# Editing a nanobody against toxin ParE1/3/4

The target is the bacterial toxin ParE1/3/4: MQVKWLKKALQNLDAEAEYIAEKDPAAARTVVQRIVNSISLLPETPTLGRPGRIPGTRELIVVDTRYIVPYRVRPRLRRIEILRIFHSSRRPPNRW

The starting nanobody, numbered sequentially along its chain, is: QVQLVESGGGLVQAGDSLRLSCAASGLTDDILAMGWFRQAPGREREFVASILAGGSYTYGTDSVKGRFAISRDNAKNTMYLQMNSLKPEDTAVYYCAARDISSSTEEYDYWGQGTQVTVSS

Backbone model:
Amino acid sequence: MQVKWLKKALQNLDAEAEYIAEKDPAAARTVVQRIVNSISLLPETPTLGRPGRIPGTRELIVVDTRYIVPYRVRPRLRRIEILRIFHSSRRPPNRW
Amino acid sequence: QVQLVESGGGLVQAGDSLRLSCAASGLTDDILAMGWFRQAPGREREFVASILAGGSYTYGTDSVKGRFAISRDNAKNTMYLQMNSLKPEDTAVYYCAARDISSSTEEYDYWGQGTQVTVSS
């Protein structure tokens, strides 16, 4: 099963890494590695994340960080789509 | 197919600058990051700097911080390493590398052939 990051998710990762690095460059590298490593588990375990706030999506909680990764499983396409990356301290939106 | 070709290496004196280029072809939306590594004779290959696919976040190892700058020109599919205040200990073969977004490892998946940088005192 293949992982595909949407352009917005790549932009989110880049922006979050840059934000962290302004305050703690070493932490930025660690957080990036943890997010990417957690996402890499999804091909073997697509249901690892919990059911998401938006129907048809799931949310992966990145261990030892405050980041959440909304994603979507496309079984017929054998694909997992990474939709966003966001910090859990943000207030939950009513809609994405 | 992803192919990476380095250029810009050469022989220079301590204190000089060089700009390495990495021309990339066959890049897909599946690339998460690109980076520079180097290998001196008799030593293990070591990480130098990386840039995420978004083009804003960069990270460089402590030994080159403040002297080397990584950048990427997406329109040209080219990554650069600007090397300033070069020292003899920077002498190495420099490799550009790319990491696939779907890779299950933290290792880089694609590698160039390398370009020699030699810094004399």
């Amino acid at each position: 099963m293949q992982v595909k990051w949407l352009k917005k998710a790549l932009q989110n990762l880049d922006a979050e890494a840059e934000y962290i690095a302004e305050k703690d460059p070493a932490a930025a590298r660690t957080v990036v590695q943890r997010i990417v490593n957690s996402i890499s588990l999804l091909p073997e375990t697509p249901t690892l994340g919990r059911p998401g706030r938006i129907p048809g999506t799931r949310e992966l909680i990145v261990v030892d960080t405050r980041y959440i990764v909304p994603y979507r499983v496309r079984p017929r396409l054998r694909r997992i789509e990474i939709l966003r990356i966001f910090h859990s301290s943000r207030r939950p939106p009513n809609r994405w | 197919q992803v192919q990476l070709v380095e250029s810009g290496g050469g022989l220079v004196q301590a204190g000089d600058s060089l700009r390495l280029s990495c021309a990339a072809s066959g890049l897909t939306d599946d690339i998460l990051a690109m980076g520079w590594f180097r290998q001196a004779p008799g030593r293990e290959r070591e990480f130098v700097a990386s840039i995420l696919a978004g083009g804003s976040y960069t990270y460089g190892t402590d030994s080159v911080k403040g002297r080397f700058a990584i950048s990427r020109d997406n329109a040209k599919n080219t990554m650069y390493l600007q090397m300033n205040s070069l020292k003899p200990e920077d002498t190495a073969v420099y490799y550009c590398a790319a990491r696939d977004i779907s890779s299950s490892t933290e290792e880089y998946d694609y590698w160039g052939q390398g370009t020699q940088v030699t810094v004399s005192s």

All structures and binding effects here are computed predictions, not experimental measurements.

## A33→E

The binder's A33, in CDR1, makes no steady contact with the target. With glutamate there, the mutant is predicted to bind better than the starting design. E33 forms a salt bridge with the target's R29, and pairing that charge probably explains the gain. Elsewhere, the binder's Y59 gives up its hydrogen bond to R29, while its L52 meets target V32. Binder R99 hydrogen-bonds to target Q33 but also lies near the like-charged R29. This mutant becomes the parent sequence, the best so far and the basis for further edits.

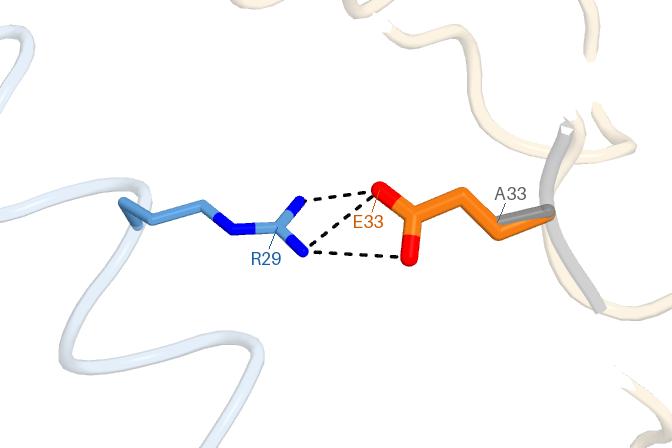
A33→E beside target R29, with the old side chain gray, the new one orange and target residues blue. The close-ups each come from a single predicted structure, whose polar contacts are dashed; some don't hold up in repeat predictions, and the text doesn't count them.

## D100→L/S104→T

In CDR3, D100 has no stable target contact and S104 only grazes the target's S40. The pair of edits neither helps nor hurts predicted binding, so the parent stays. L100 finds no partner either. T104 packs against S40, while the binder's Y57 loses a hydrogen bond to the target backbone at R29.

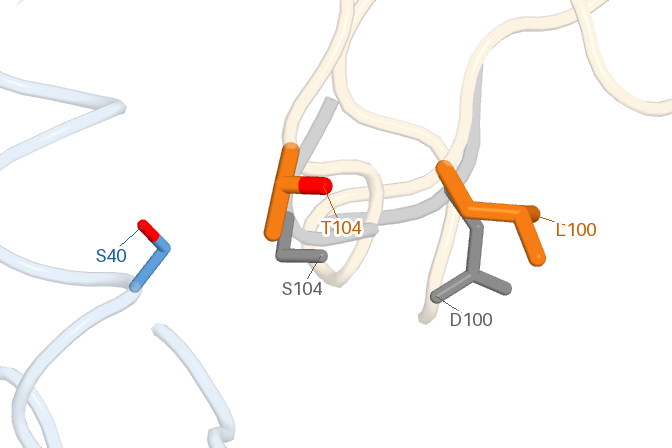
S104→T and D100→L, with target S40.

## G54→H

G54, in CDR2, lies in slight contact with the target's D14. Predicted affinity falls far below the parent's with histidine, and the edit is dropped. The mutant has no reliable pose, so there are no contacts to interpret. A bulky, polar ring may simply fit poorly this close to the target helix.

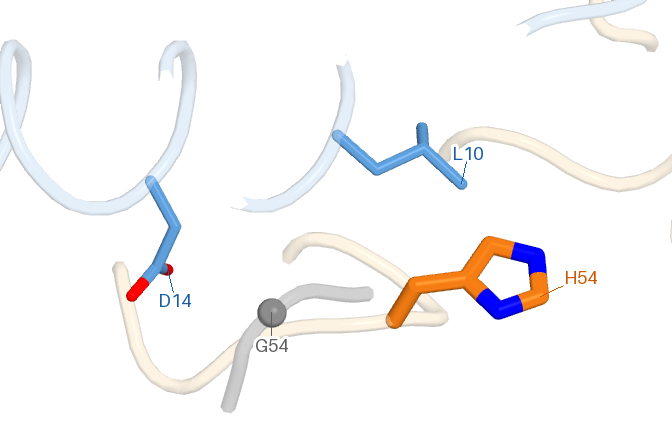
G54→H, with target L10 and D14.

## D100→L/I101→T

The binder's D100 has no lasting partner, while I101 packs against W5 on the target's strand. There is reason to expect much stronger binding from this mutant, which becomes the parent sequence. T101 keeps the W5 contact and adds a hydrogen bond to the backbone of target V3. L100 still has no steady contact, and binder E106 stops packing on target Q33.

Threonine is branched like isoleucine, but its hydroxyl can satisfy an exposed backbone group. That is an attractive explanation, especially as D100→L brought no gain alongside S104→T. Neither edit is tested alone, though, so the credit belongs to the pair.

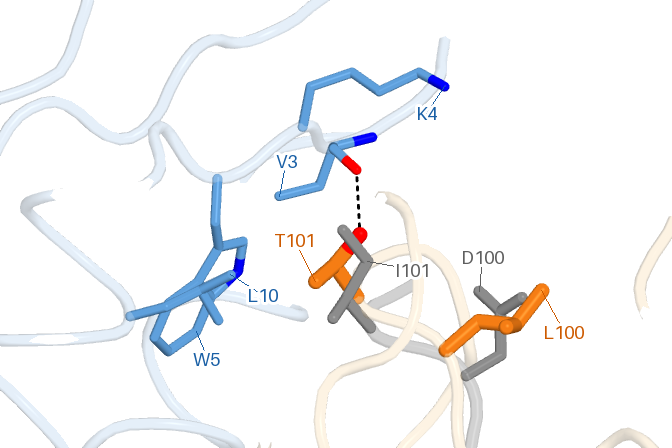
I101→T and D100→L, with target V3, K4, W5 and L10.

## S56→N

S56, in CDR2, hydrogen-bonds to the target's D14 through both backbone and side chain. With asparagine, modelled binding is on par with that of the parent, which is retained. N56 preserves both bonds and also touches target E18. Either small hydrogen-bond donor seems to satisfy the aspartate.

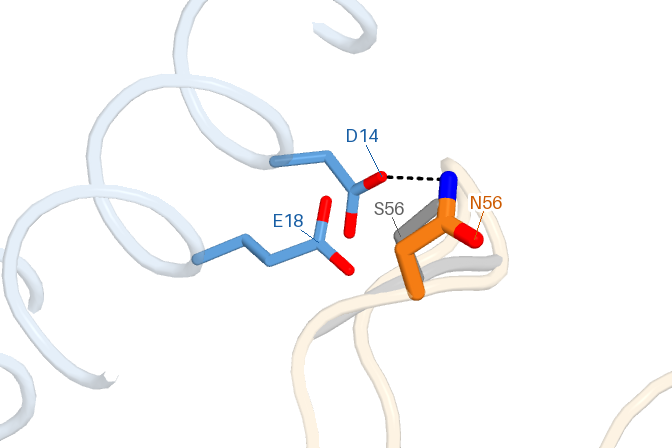
S56→N, with target D14 and E18.

## Y57→E

The binder's Y57 lies across target A17, A21 and A28, and its backbone bonds to target D14. Against the parent, the glutamate mutant is predicted to be far worse, and it is set aside. E57 keeps the backbone bond and the A17 contact but loses the other two alanines, while binder E106 regains target Q33. Alanines leave a shallow, nonpolar surface that an aromatic ring covers well. Glutamate probably covers too little of it, and brings negative charge near the target's D14 and E18.

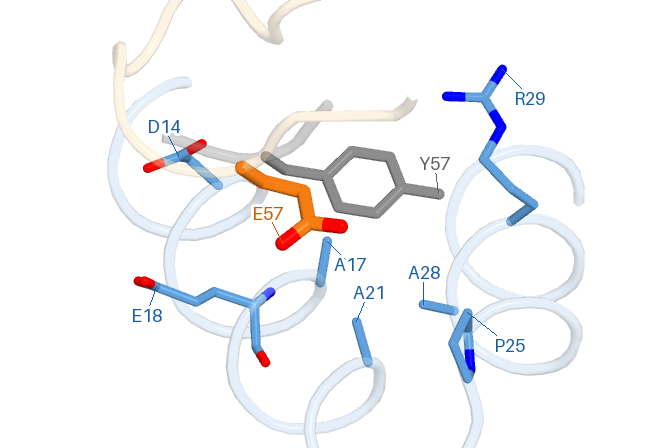
Y57→E, with target D14, A17, E18, A21, P25, A28 and R29.

## G54→S

Here serine replaces the CDR2 glycine that brushes target D14. The edit badly hurts predicted binding and is not kept. S54 packs on D14 and bonds to it through the backbone. The binder's G55 and L52 also gain contacts with D14, but its S56 loses the side-chain hydrogen bond. The rearrangement may cost more than it returns. As serine fails like histidine, bulk alone cannot be the problem, and polarity or loop shape may matter.

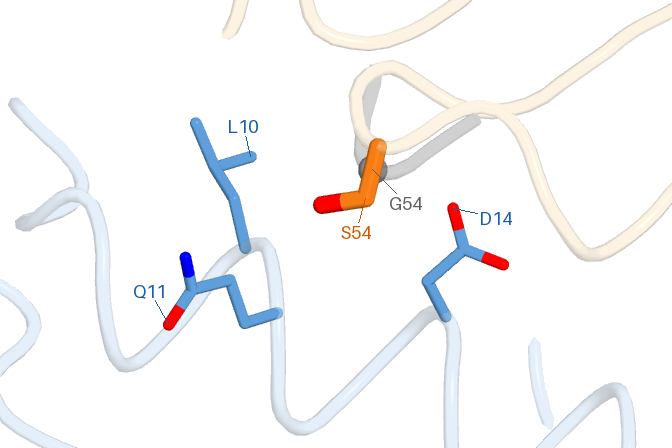
G54→S, with target L10, Q11 and D14.

## I31→V

I31, in CDR1, makes only glancing contact with the target's L10. Valine brings a steep decline in computed affinity, so isoleucine stays. V31 touches L10 just as lightly, and the contacts do not explain the loss. The extra carbon might support the binder's own loop packing.

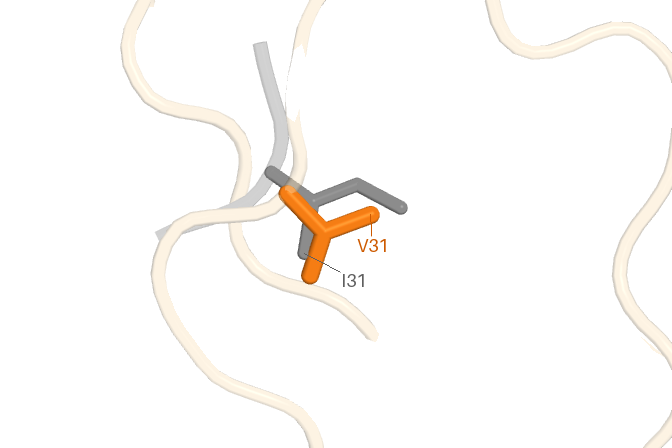
I31→V, with no target residue close enough to be drawn.

## E106→N

E106, in CDR3, lightly touches the target's Q33 and N37. Asparagine is expected to make binding neither stronger nor weaker, and the parent stands. N106 retains only a faint contact with N37, suggesting that the negative charge does little here.

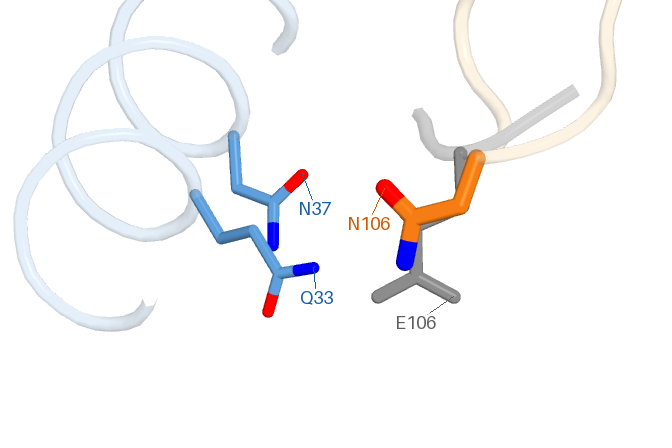
E106→N, with target Q33 and N37.

## G54→P

The binder's G54, at the margin of target D14, now becomes proline. Predicted binding is better than the parent's, and the edit is carried forward. P54 packs against the target's L10 and D14. Around it, binder L52 gains contact with D14 and binder S56 and Y57 reach target E18, while binder A53 eases away from L10.

Proline offers a compact, nonpolar ring and restricts the backbone. It plausibly holds CDR2 in a useful shape while covering L10, a combination that neither serine nor histidine supplies.

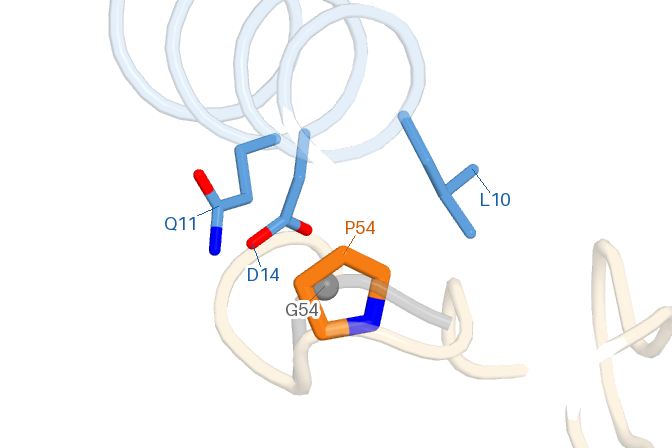
G54→P, with target L10, Q11 and D14.

## S103→T

S103, in CDR3, just skims the target's S40. The threonine mutant is predicted to be equivalent to the parent and is not adopted. T103 is equally peripheral, so its added methyl seems to find nothing to fill, although binder E106 picks up a contact with target Q33.

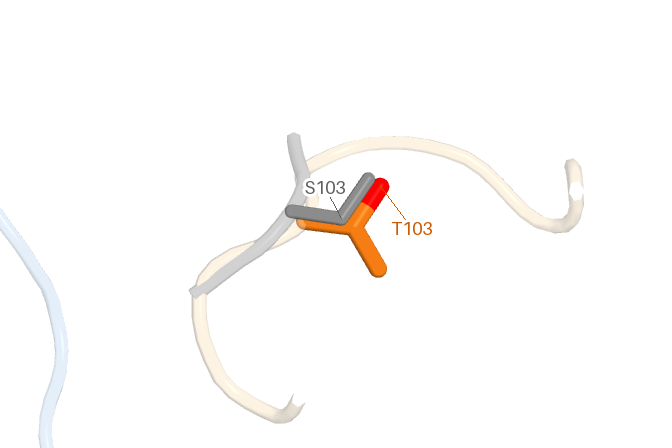
S103→T, with no target residue near enough to be shown.

## T101→W/E106→Q

In the current parent, T101 rests on target W5, and E106 packs against and hydrogen-bonds to target N37. Together the edits hurt modelled binding, and both are discarded. W101 contacts the target's K4 as well as W5, and Q106 keeps both interactions with N37. The binder's D30, however, loses a salt bridge to K4. Binder S50 gains a hydrogen bond to target R29, and binder R99 moves away from that arginine. The large indole may disturb the K4 salt bridge, but the two edits are not separated.

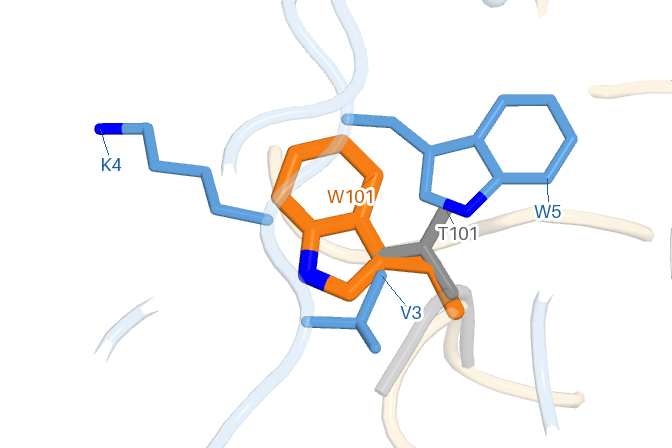
T101→W, with target V3, K4 and W5.

## A53→M

A53, in CDR2, now only brushes the target's L10. Methionine gives a large drop in predicted affinity, leaving the parent in place. M53 does pack on L10, so the contacts offer no clear cause. A long side chain may crowd the loop.

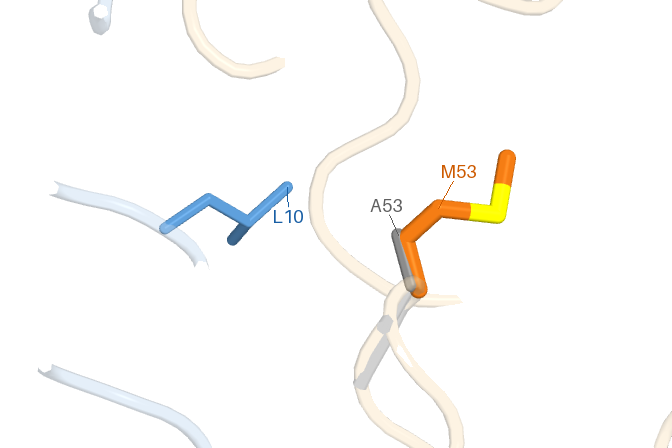
A53→M, with target L10.

## L52→H/R99→Y

L52, in CDR2, packs against target L13 and D14, while R99, in CDR3, sits near the like-charged target R29. This mutant is expected to bind far more weakly and is rejected. No dependable pose emerges. Putting polar histidine against L13 could outweigh any relief from charge repulsion, but the tyrosine could also be responsible.

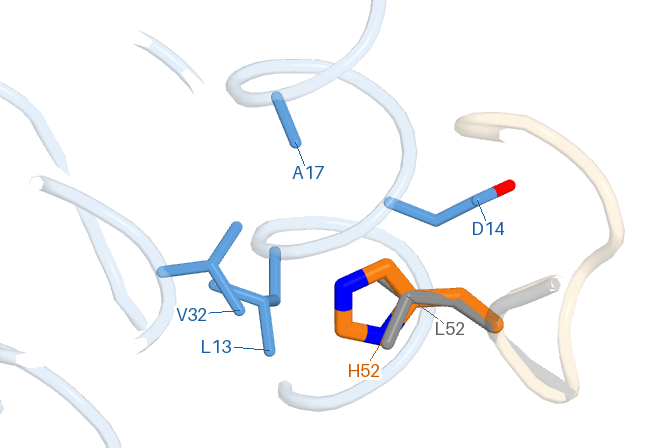
L52→H laid onto the earlier design's pose, with target L13, D14, A17 and V32.

## L52→I/Y59→E

Both positions are in CDR2, with L52 against target L13 and D14 and Y59 against target R29. Computed binding is much worse than the parent's, so neither edit is kept. I52 touches D14 and target V32 but loses L13, and E59 forms a salt bridge with R29.

The binder's Y57 loses its V32 contact and its bond to the R29 backbone, and binder E106 loses its bond to target N37. New contacts from binder P54, G55 and R99 to target Q11, D14 and Q33, respectively, apparently do not compensate. Either edit could cause this shift, and with binder E33 already paired to R29, a second acid may add little.

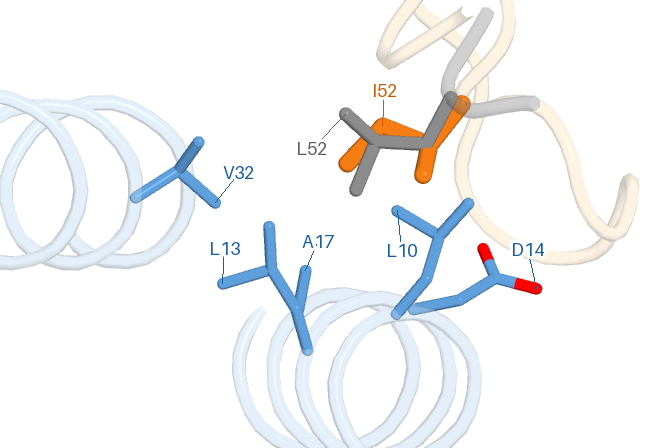
L52→I, with target L10, L13, D14, A17 and V32.

## A53→W/T101→N

The binder's A53 is at the edge of target L10, and T101 packs on target W5. Compared with the parent, this mutant is predicted to be far worse, and it goes no further. Its pose is too uncertain to assign contacts. Crowding by tryptophan would fit the methionine result at position 53, though asparagine may also serve W5 poorly.

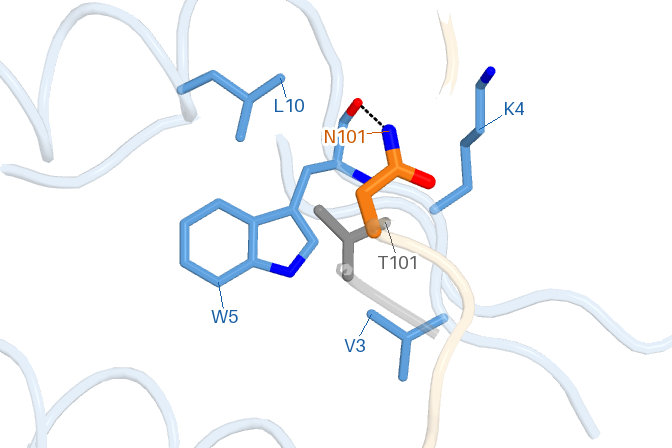
T101→N, with target V3, K4, W5 and L10.

## S102→A/E106→I

In CDR3, S102 grazes target Q2 and V3, and E106 packs on and hydrogen-bonds to target N37. The two edits weaken predicted binding and are dropped. A102 skims only V3, and I106 packs on N37 without the hydrogen bond. Binder S56 also leaves target E18, and binder R99 draws away from target R29. A hydrophobic side chain may suit the polar N37 poorly, but the lost serine hydroxyl could matter too.

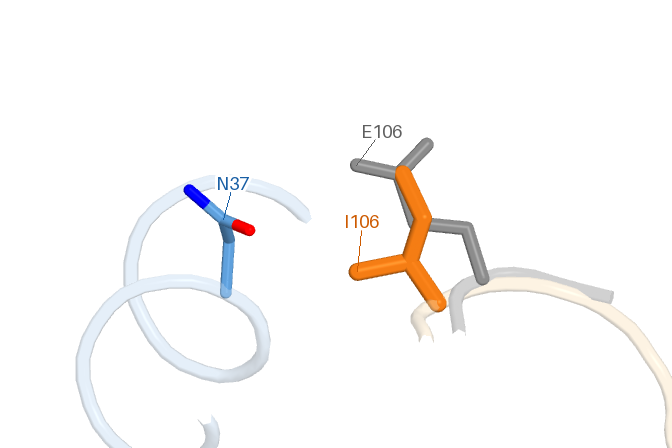
E106→I, with target N37.

## S104→N/E106→D

The binder's S104 lies lightly against target S40, and E106 bonds to target N37. Modelled affinity shows no real departure from that of the parent, which is kept. N104 grazes S40 and target P43, while the shorter D106 hardly reaches N37. The lost hydrogen bond seems to cost little.

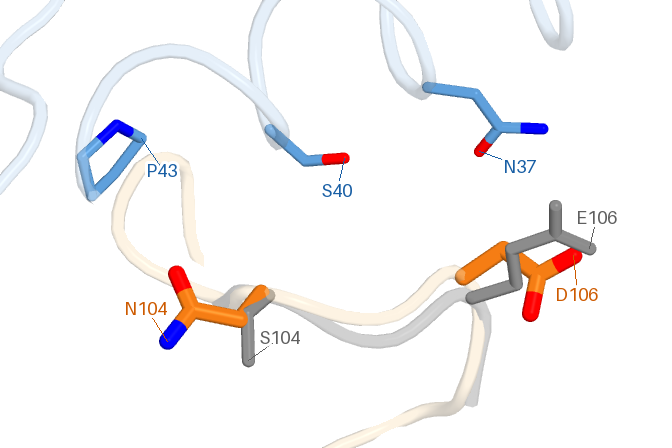
E106→D and S104→N, with target N37, S40 and P43.

## E106→G

This edit removes the CDR3 side chain that packs on and bonds to target N37. Binding is expected to be about the same, and the parent stays. G106 has no steady target contact, so the N37 interaction appears dispensable. Its loss alone is therefore unlikely to explain the decline with S102→A/E106→I.

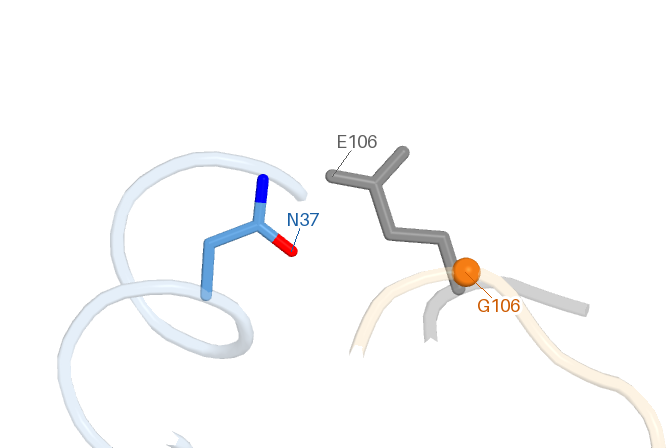
E106→G, with target N37.

## What the target wants from a binder

The best design carries A33→E/G54→P/D100→L/I101→T. It is predicted to bind far better than the starting nanobody, with a confidently modelled interface.

Its sequence is: QVQLVESGGGLVQAGDSLRLSCAASGLTDDILEMGWFRQAPGREREFVASILAPGSYTYGTDSVKGRFAISRDNAKNTMYLQMNSLKPEDTAVYYCAARLTSSSTEEYDYWGQGTQVTVSS

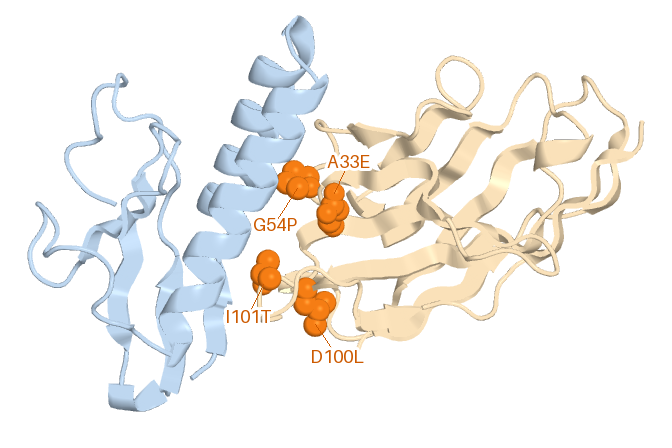
The whole final complex, with the target pale blue, the binder pale orange and side chains that differ from the start as orange spheres.

The predictions favor a closely fitted CDR2 against the target's helices. That means leucine at 52 against target L13, a small residue at 53, proline at 54 over target L10 and D14, and serine or asparagine at 56 bonding to D14. Position 57 favors tyrosine's broad ring, which covers target A17, A21, A28 and V32, and binder Y59 lies along target R29.

In CDR1, the predictions favor an acid at 33 to pair with target R29, and isoleucine over valine at 31. The modelled interface also has binder D30 paired with target K4 and binder L32 against target W5 and V36, though neither is edited. In CDR3, threonine at 101 against W5 is favored together with leucine at 100. Positions 103, 104 and 106 tolerate several small or polar residues without predicted gain.

The predictions argue against bulk at binder position 53, serine or histidine at 54, and an acid at 57. More tentatively, since these edits come in pairs, they discourage replacing binder L52 or putting tryptophan at 101. An extra contact or salt bridge is not enough to improve predicted binding, and the models favor additions that leave the core packing of CDR2 intact.